Interface edits in a minibinder against a DUF6974 domain-containing protein

The starting design was a 73-residue minibinder that laid its third strand alongside a strand of the target, a DUF6974 domain-containing protein from a SAR116 cluster bacterium. All structures and binding changes described here were computed predictions, not measurements.

Target sequence: MKSSLINHTVVEFPSEELLELRKRQLLEVSDEFFAKASKMGLLRYTISKIWNKTEAHKLCFTFEYKDEKSYKDCQKFIEQWAKTTDKSSVPRKAFANRGVIIADYNSD

Starting design: MTLEEAIEKYPELFKGAEIIEDPDEEPDEEGNYLRKYNDDDDEDDNIYYFYRAEDDMSFTASTLDDLAELLEN

Modelled complex:
Amino acid sequence: MKSSLINHTVVEFPSEELLELRKRQLLEVSDEFFAKASKMGLLRYTISKIWNKTEAHKLCFTFEYKDEKSYKDCQKFIEQWAKTTDKSSVPRKAFANRGVIIADYNSD
Amino acid sequence: MTLEEAIEKYPELFKGAEIIEDPDEEPDEEGNYLRKYNDDDDEDDNIYYFYRAEDDMSFTASTLDDLAELLEN
Repeated sequence: MKSSLINHTVVEFPSEELLELRKRQLLEVSDEFFAKASKMGLLRYTISKIWNKTEAHKLCFTFEYKDEKSYKDCQKFIEQWAKTTDKSSVPRKAFANRGVIIADYNSD
Repeated sequence: MTLEEAIEKYPELFKGAEIIEDPDEEPDEEGNYLRKYNDDDDEDDNIYYFYRAEDDMSFTASTLDDLAELLEN
């Protein structure tokens, strides 16, 4: 099944040190996060560090969902996950962009 | 400092925010909201969160003063 919905979330940190701290926290739990979320229809999950804007400290998350039900199921899970297993006070701003995939190509 | 006191201290930054104390409660109204995820009065473990509806952004910090600083920058 191909992804139908996508979320691009950019998270900005006040400093590179705080970005690196949050990155370490995320990577400690990201395997478990995806193992659980993929059973609810999360088909692709990436965490990337923005590298071409040297004055910015940003991580970019992508979430690709099978369908609207999967999106809703995952949103409930993500909210609970953020309050429990991935609880973090690292100062940050987040801006989410949610879309419907209208074309999808994969070289595999 | 309480969530009410933060709005009084930074009224333009937290303008019109609904205060949500219950971690399981959804906002009653569309708009800005300010919440604390930690019910413990211990200042060392607090997580504060502000949602700004006008640009669909969220902000997280360990103190309300730090949260306000994020909104200013």

Binder Ser58 and Thr60 paired through backbone hydrogen bonds with target Ala94 and Arg92, while binder Met57 and Phe59 rested against target Lys93. Leu70, in the binder's second helix, covered target Pro14, Pro91 and Arg92. Binder loops reached the target's helical Lys83 and its loop from Lys87 to Ser89. This design served as the current lead until displaced.

The first mutant, p.Asp66Ile in the second helix, left predicted affinity essentially unchanged. Aspartate had no stable partner, whereas isoleucine lay against target Pro91. This added nonpolar contact apparently contributed little.

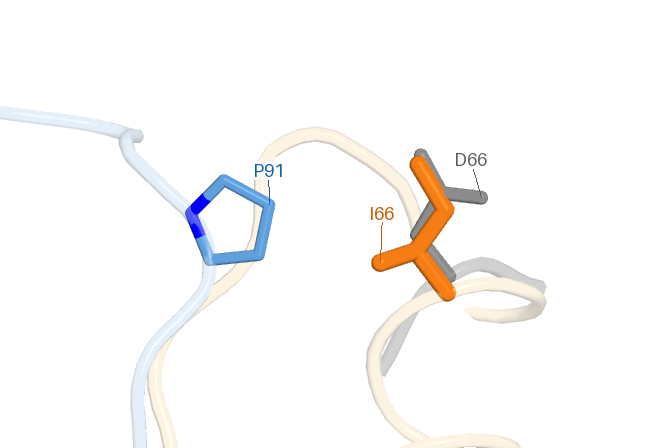
The p.Asp66Ile edit beside target Pro91, with the old side chain gray, the new one orange and the target blue. The close-ups each come from a single predicted structure, whose polar contacts are dashed; the discussion ignores those that don't recur across predictions.

Combining the loop edit p.Ile47Gln with the strand edits p.Ser58Phe and p.Thr60Tyr gave far lower predicted affinity. Gln47 gave up isoleucine's packing against target Ser89 and hydrogen-bonded to the Ser88 backbone, while binder Ser62 settled against Ser89. The strands stayed paired, but binder Asp56 lost its salt bridge to target Arg98. The polar loop residue or either bulky ring could have been responsible.

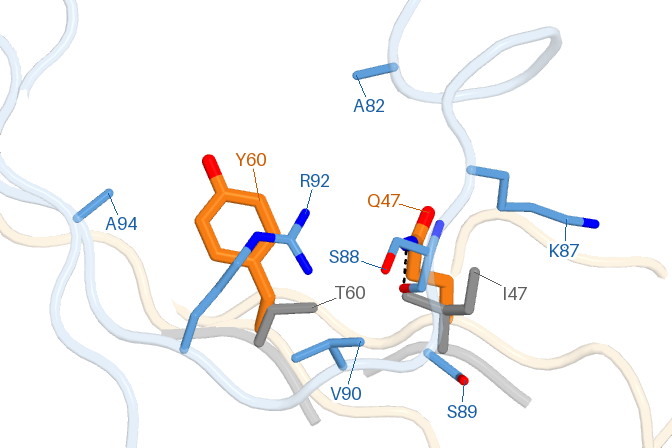
The p.Thr60Tyr and p.Ile47Gln edits, with target residues including Lys87, Ser88, Ser89 and Arg92.

Predicted affinity held steady with p.Asn46Phe. Both side chains only grazed target Ser89, so this loop position seemed to offer an aromatic ring little surface to bury.

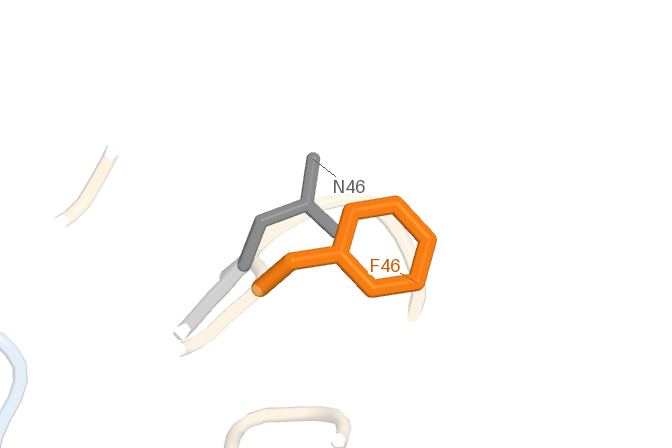
The p.Asn46Phe edit, with no target residue near enough to be drawn.

The loop edit p.Pro23Met also made no appreciable difference to predicted affinity. The hydrogen bond to target Lys83 came from the binder backbone and survived the exchange of side chains.

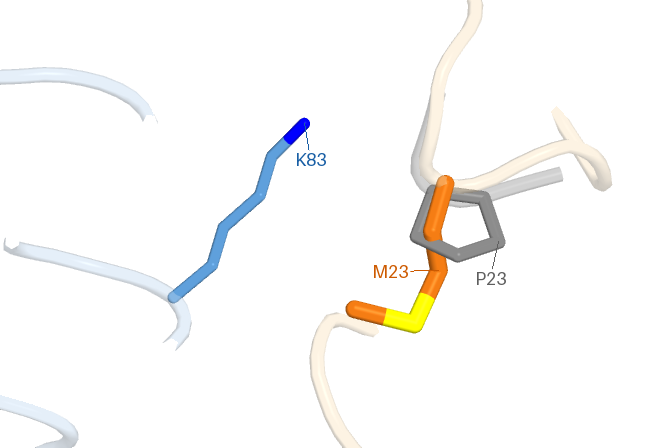
The p.Pro23Met edit beside target Lys83.

With p.Leu70Ser in the second helix, predicted affinity was lower. Serine relinquished leucine's contacts with target Pro14, Pro91 and Arg92 and merely brushed Lys93, and binder Asn73 lost its backbone hydrogen bond to that lysine. Proline rings and the stem of an arginine offer a largely nonpolar surface, which a small polar residue was probably unable to cover.

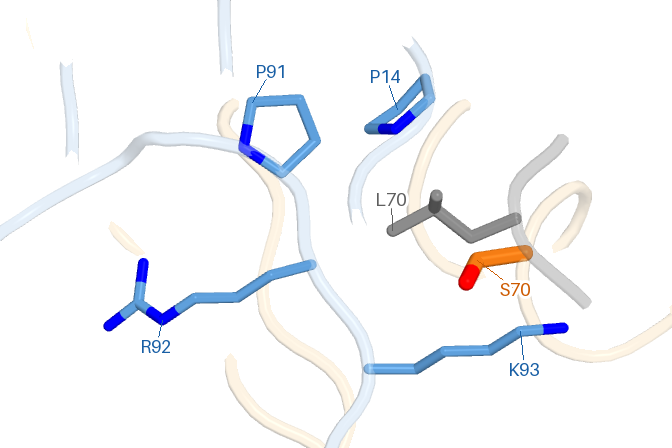
The p.Leu70Ser edit with target Pro14, Pro91, Arg92 and Lys93.

In the first strand, p.Arg35Gln produced higher predicted affinity and became the current lead. Arginine had placed a positive charge near target Lys83, whereas neutral glutamine formed a hydrogen bond with it. Relief of that repulsion, perhaps helped by the new bond, plausibly outweighed the loss of packing between binder Met57 and target Lys93.

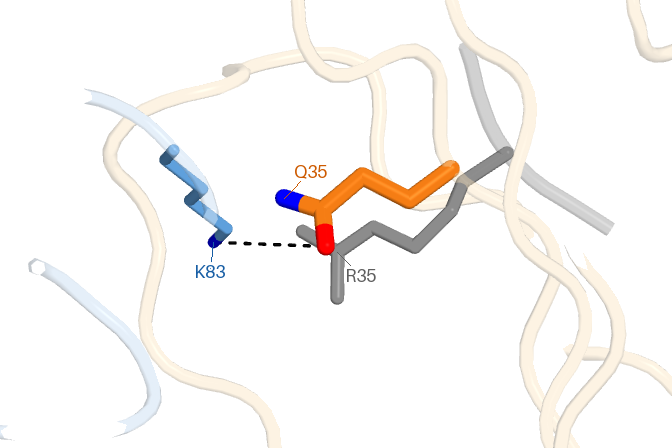
The p.Arg35Gln edit beside target Lys83.

A mutant carrying p.Glu29Tyr, p.Tyr37Trp and p.Ser58Thr roughly matched the current lead in predicted affinity. Binder loop residue 29 traded a salt bridge with target Arg98 for packing and a hydrogen bond with Glu79. Trp37 lay against target Ala82 and Lys83 as tyrosine had, Thr58 kept the strand pairing, and Met57 regained target Lys93. The edits may have been individually neutral or may have offset one another.

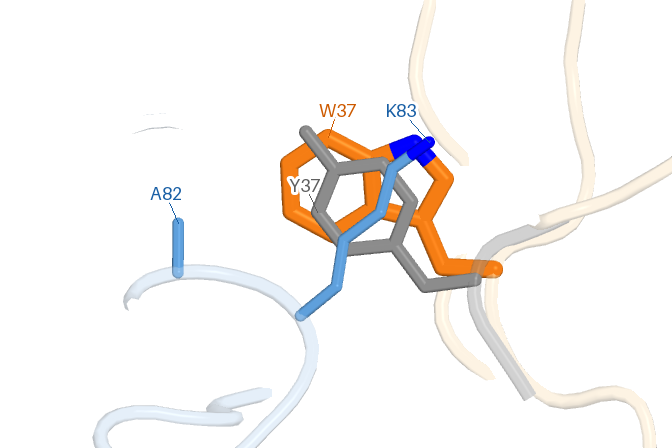
The p.Tyr37Trp edit with target Ala82 and Lys83.

No real shift in predicted affinity followed p.Pro23Ala. Like proline and methionine, alanine kept the backbone hydrogen bond to target Lys83, suggesting that the side chain mattered little.

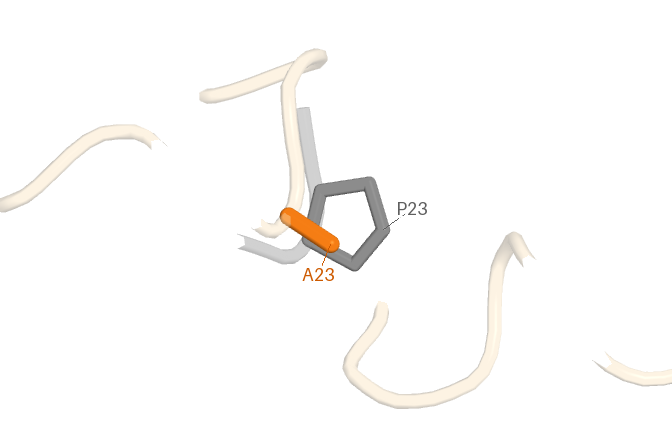
The p.Pro23Ala edit, with no target residue within drawing distance.

For p.Glu26Asp, p.Ile47Asp and p.Met57Glu together, predicted affinity was far lower. Binder loop residue 26 remained near the like charge of target Glu79. Asp47 lost packing against target Ser88 but hydrogen-bonded to the Ser89 backbone, and Glu57 took methionine's place against target Phe95. Two nonpolar contact residues had become carboxylates, which are costly to remove from water. That offered a likely explanation, although no single edit could be blamed.

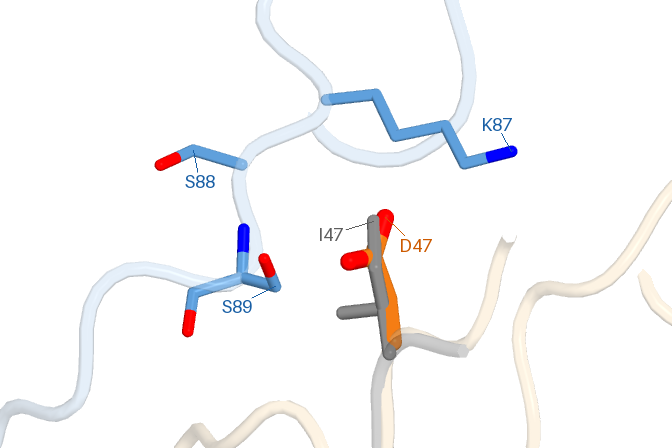
The p.Ile47Asp edit with target Lys87, Ser88 and Ser89.

The third-strand edit p.Asp56Glu left predicted affinity about where it was. The longer acid kept the salt bridge to target Arg98 but lost a backbone hydrogen bond with Ala96. Binder Asp42 gained a salt bridge to target Lys87 and Met57 again met target Lys93, possibly compensating.

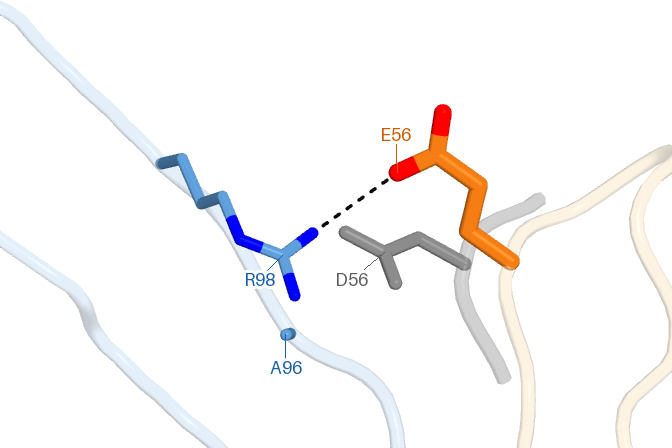
The p.Asp56Glu edit with target Ala96 and Arg98.

Further along that strand, p.Thr60Asp resulted in lower predicted affinity. Aspartate preserved threonine's backbone pairing and packing with target Arg92 and even added a salt bridge, so the contacts did not explain the decline. Its poor strand-forming tendency, or the cost of partly burying a charge, may have been the cause.

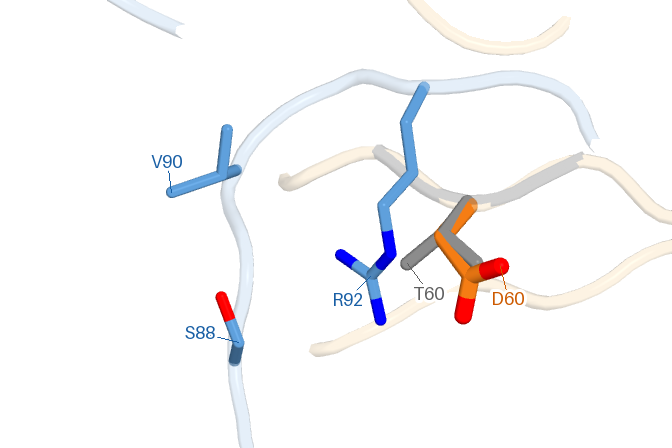
The p.Thr60Asp edit with target Ser88, Val90 and Arg92.

The strand edits p.Asp56Ser, p.Phe59Ile and p.Ala61Lys jointly gave far lower predicted affinity. In the current lead, Asp56 engaged target Ala96 and Arg98, Phe59 lay against target Lys93, and Ala61 skimmed target Ser89 and Pro91. The mutant could not be placed reliably on the target, leaving its contacts unknown. Removing the acid, removing the ring and introducing a long cation near a basic surface were all possible causes.

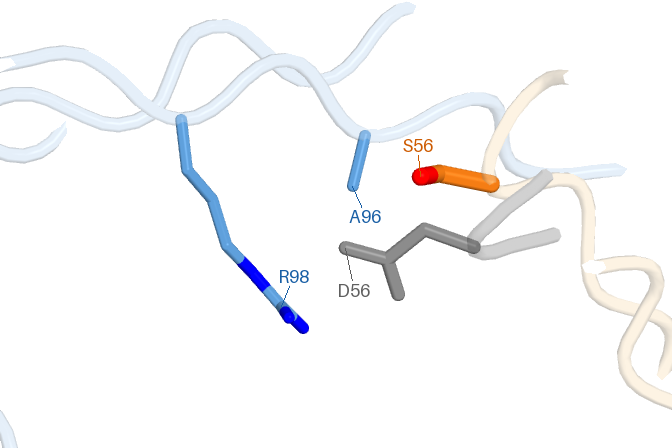
The p.Asp56Ser edit with target Ala96 and Arg98.

When the loop edits p.Tyr37Trp, p.Ile47Val and p.Ser62Gly were combined, predicted affinity was higher, and all three joined Gln35 in the current lead. Trp37 and Val47 kept their predecessors' partners. Where Ser62 had hardly reached target Ser89, Gly62 formed a backbone-to-backbone hydrogen bond with it. Binder Met57 and Ala61 also gained packing against target Lys93 and Pro91, respectively. Glycine's flexibility may have let the end of the strand fit more closely, but its effect was not isolated.

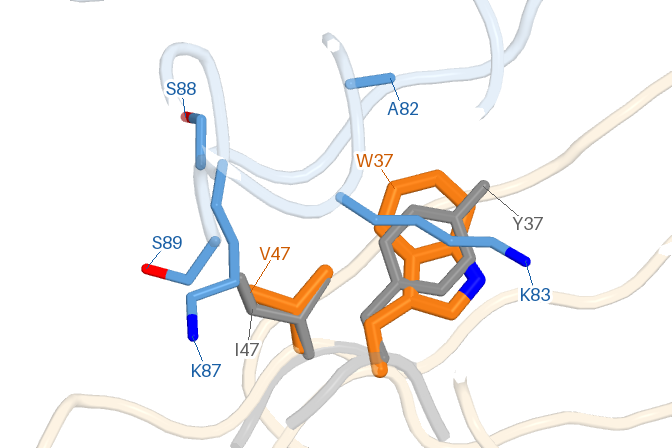
The p.Ile47Val and p.Tyr37Trp edits with target Ala82, Lys83, Lys87, Ser88 and Ser89.

The reversion p.Trp37Tyr had little effect on predicted affinity, and the current lead retained tryptophan. Either ring covered target Ala82 and Lys83, which implied that the preceding gain came from Val47, Gly62 or both.

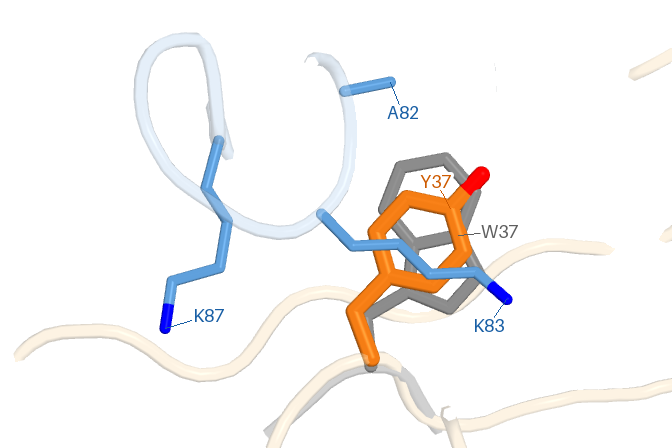
The p.Trp37Tyr edit with target Ala82, Lys83 and Lys87.

Predicted affinity was likewise maintained with p.Thr60Val. Valine, similar to threonine in shape, reproduced its backbone pairing and packing with target Arg92. Set beside the aspartate result, this suggested that a compact, uncharged, beta-branched residue suited the strand and that the hydroxyl was dispensable.

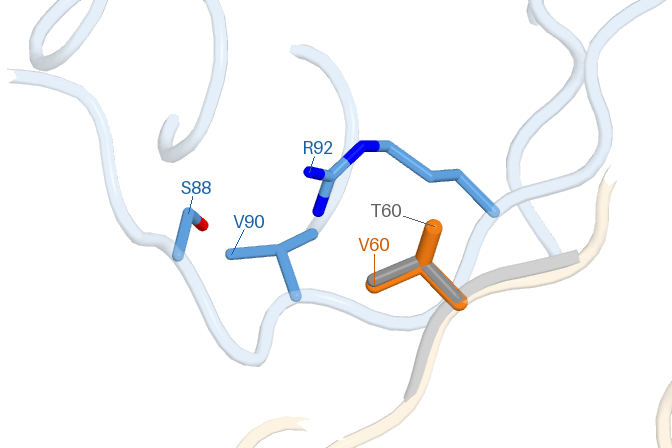
The p.Thr60Val edit with target Ser88, Val90 and Arg92.

The p.Ser58Gly mutant was comparable to the current lead in predicted affinity. Pairing with target Ala94 persisted without a side chain, and binder Glu43 gained a salt bridge to target Lys87. Position 58 thus appeared to act mainly through its backbone.

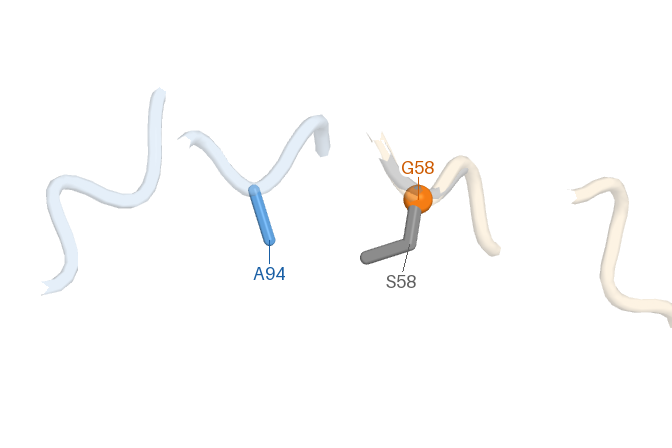
The p.Ser58Gly edit beside target Ala94.

The best design overall carried p.Arg35Gln, p.Tyr37Trp, p.Ile47Val and p.Ser62Gly. Its predicted affinity was far higher than that of the starting design, and its interface was modelled with confidence. The Gln35 hydrogen bond was no longer among its contacts, hinting that removal of the positive charge was the lasting benefit there.

Final design: MTLEEAIEKYPELFKGAEIIEDPDEEPDEEGNYLQKWNDDDDEDDNVYYFYRAEDDMSFTAGTLDDLAELLEN

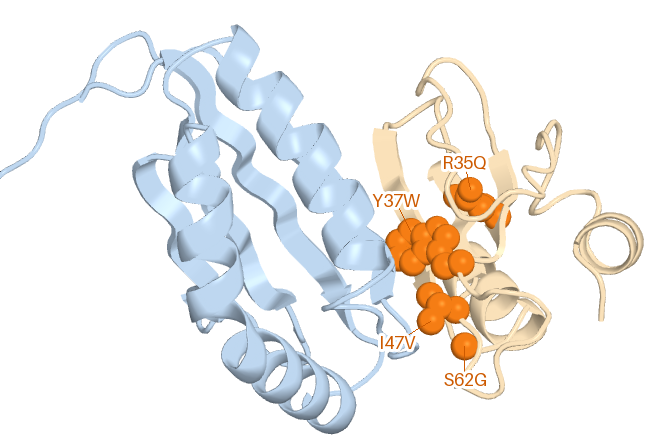
The final complex, with the target pale blue, the binder pale orange and the side chains that differ from the start as orange spheres.

Taken together, the predictions favored a binder strand paired through the backbone at positions 58 and 60 with target Ala94 and Arg92, followed by Gly62 bonding to target Ser89. Small residues sufficed at binder position 58, and threonine or valine suited 60. Around this core, the favored binders offered nonpolar surfaces: Leu70 to target Pro91 and Arg92, Met57 and Phe59 to the target's Lys93 and Phe95 region, valine or isoleucine at 47 to the target loop from Lys87 to Ser89, and tyrosine or tryptophan at 37 to target Ala82 and Lys83. They also kept an acid at 56 for target Arg98 and neutral glutamine at 35. The predictions disfavored arginine at 35 near target Lys83, a small polar residue at 70 and aspartate at 60, even with its salt bridge. On the weaker evidence of combined edits, they also argued against polar or acidic replacements at 47 and 57, bulky rings at 58 and 60, and losing Asp56 and Phe59 while adding lysine at 61.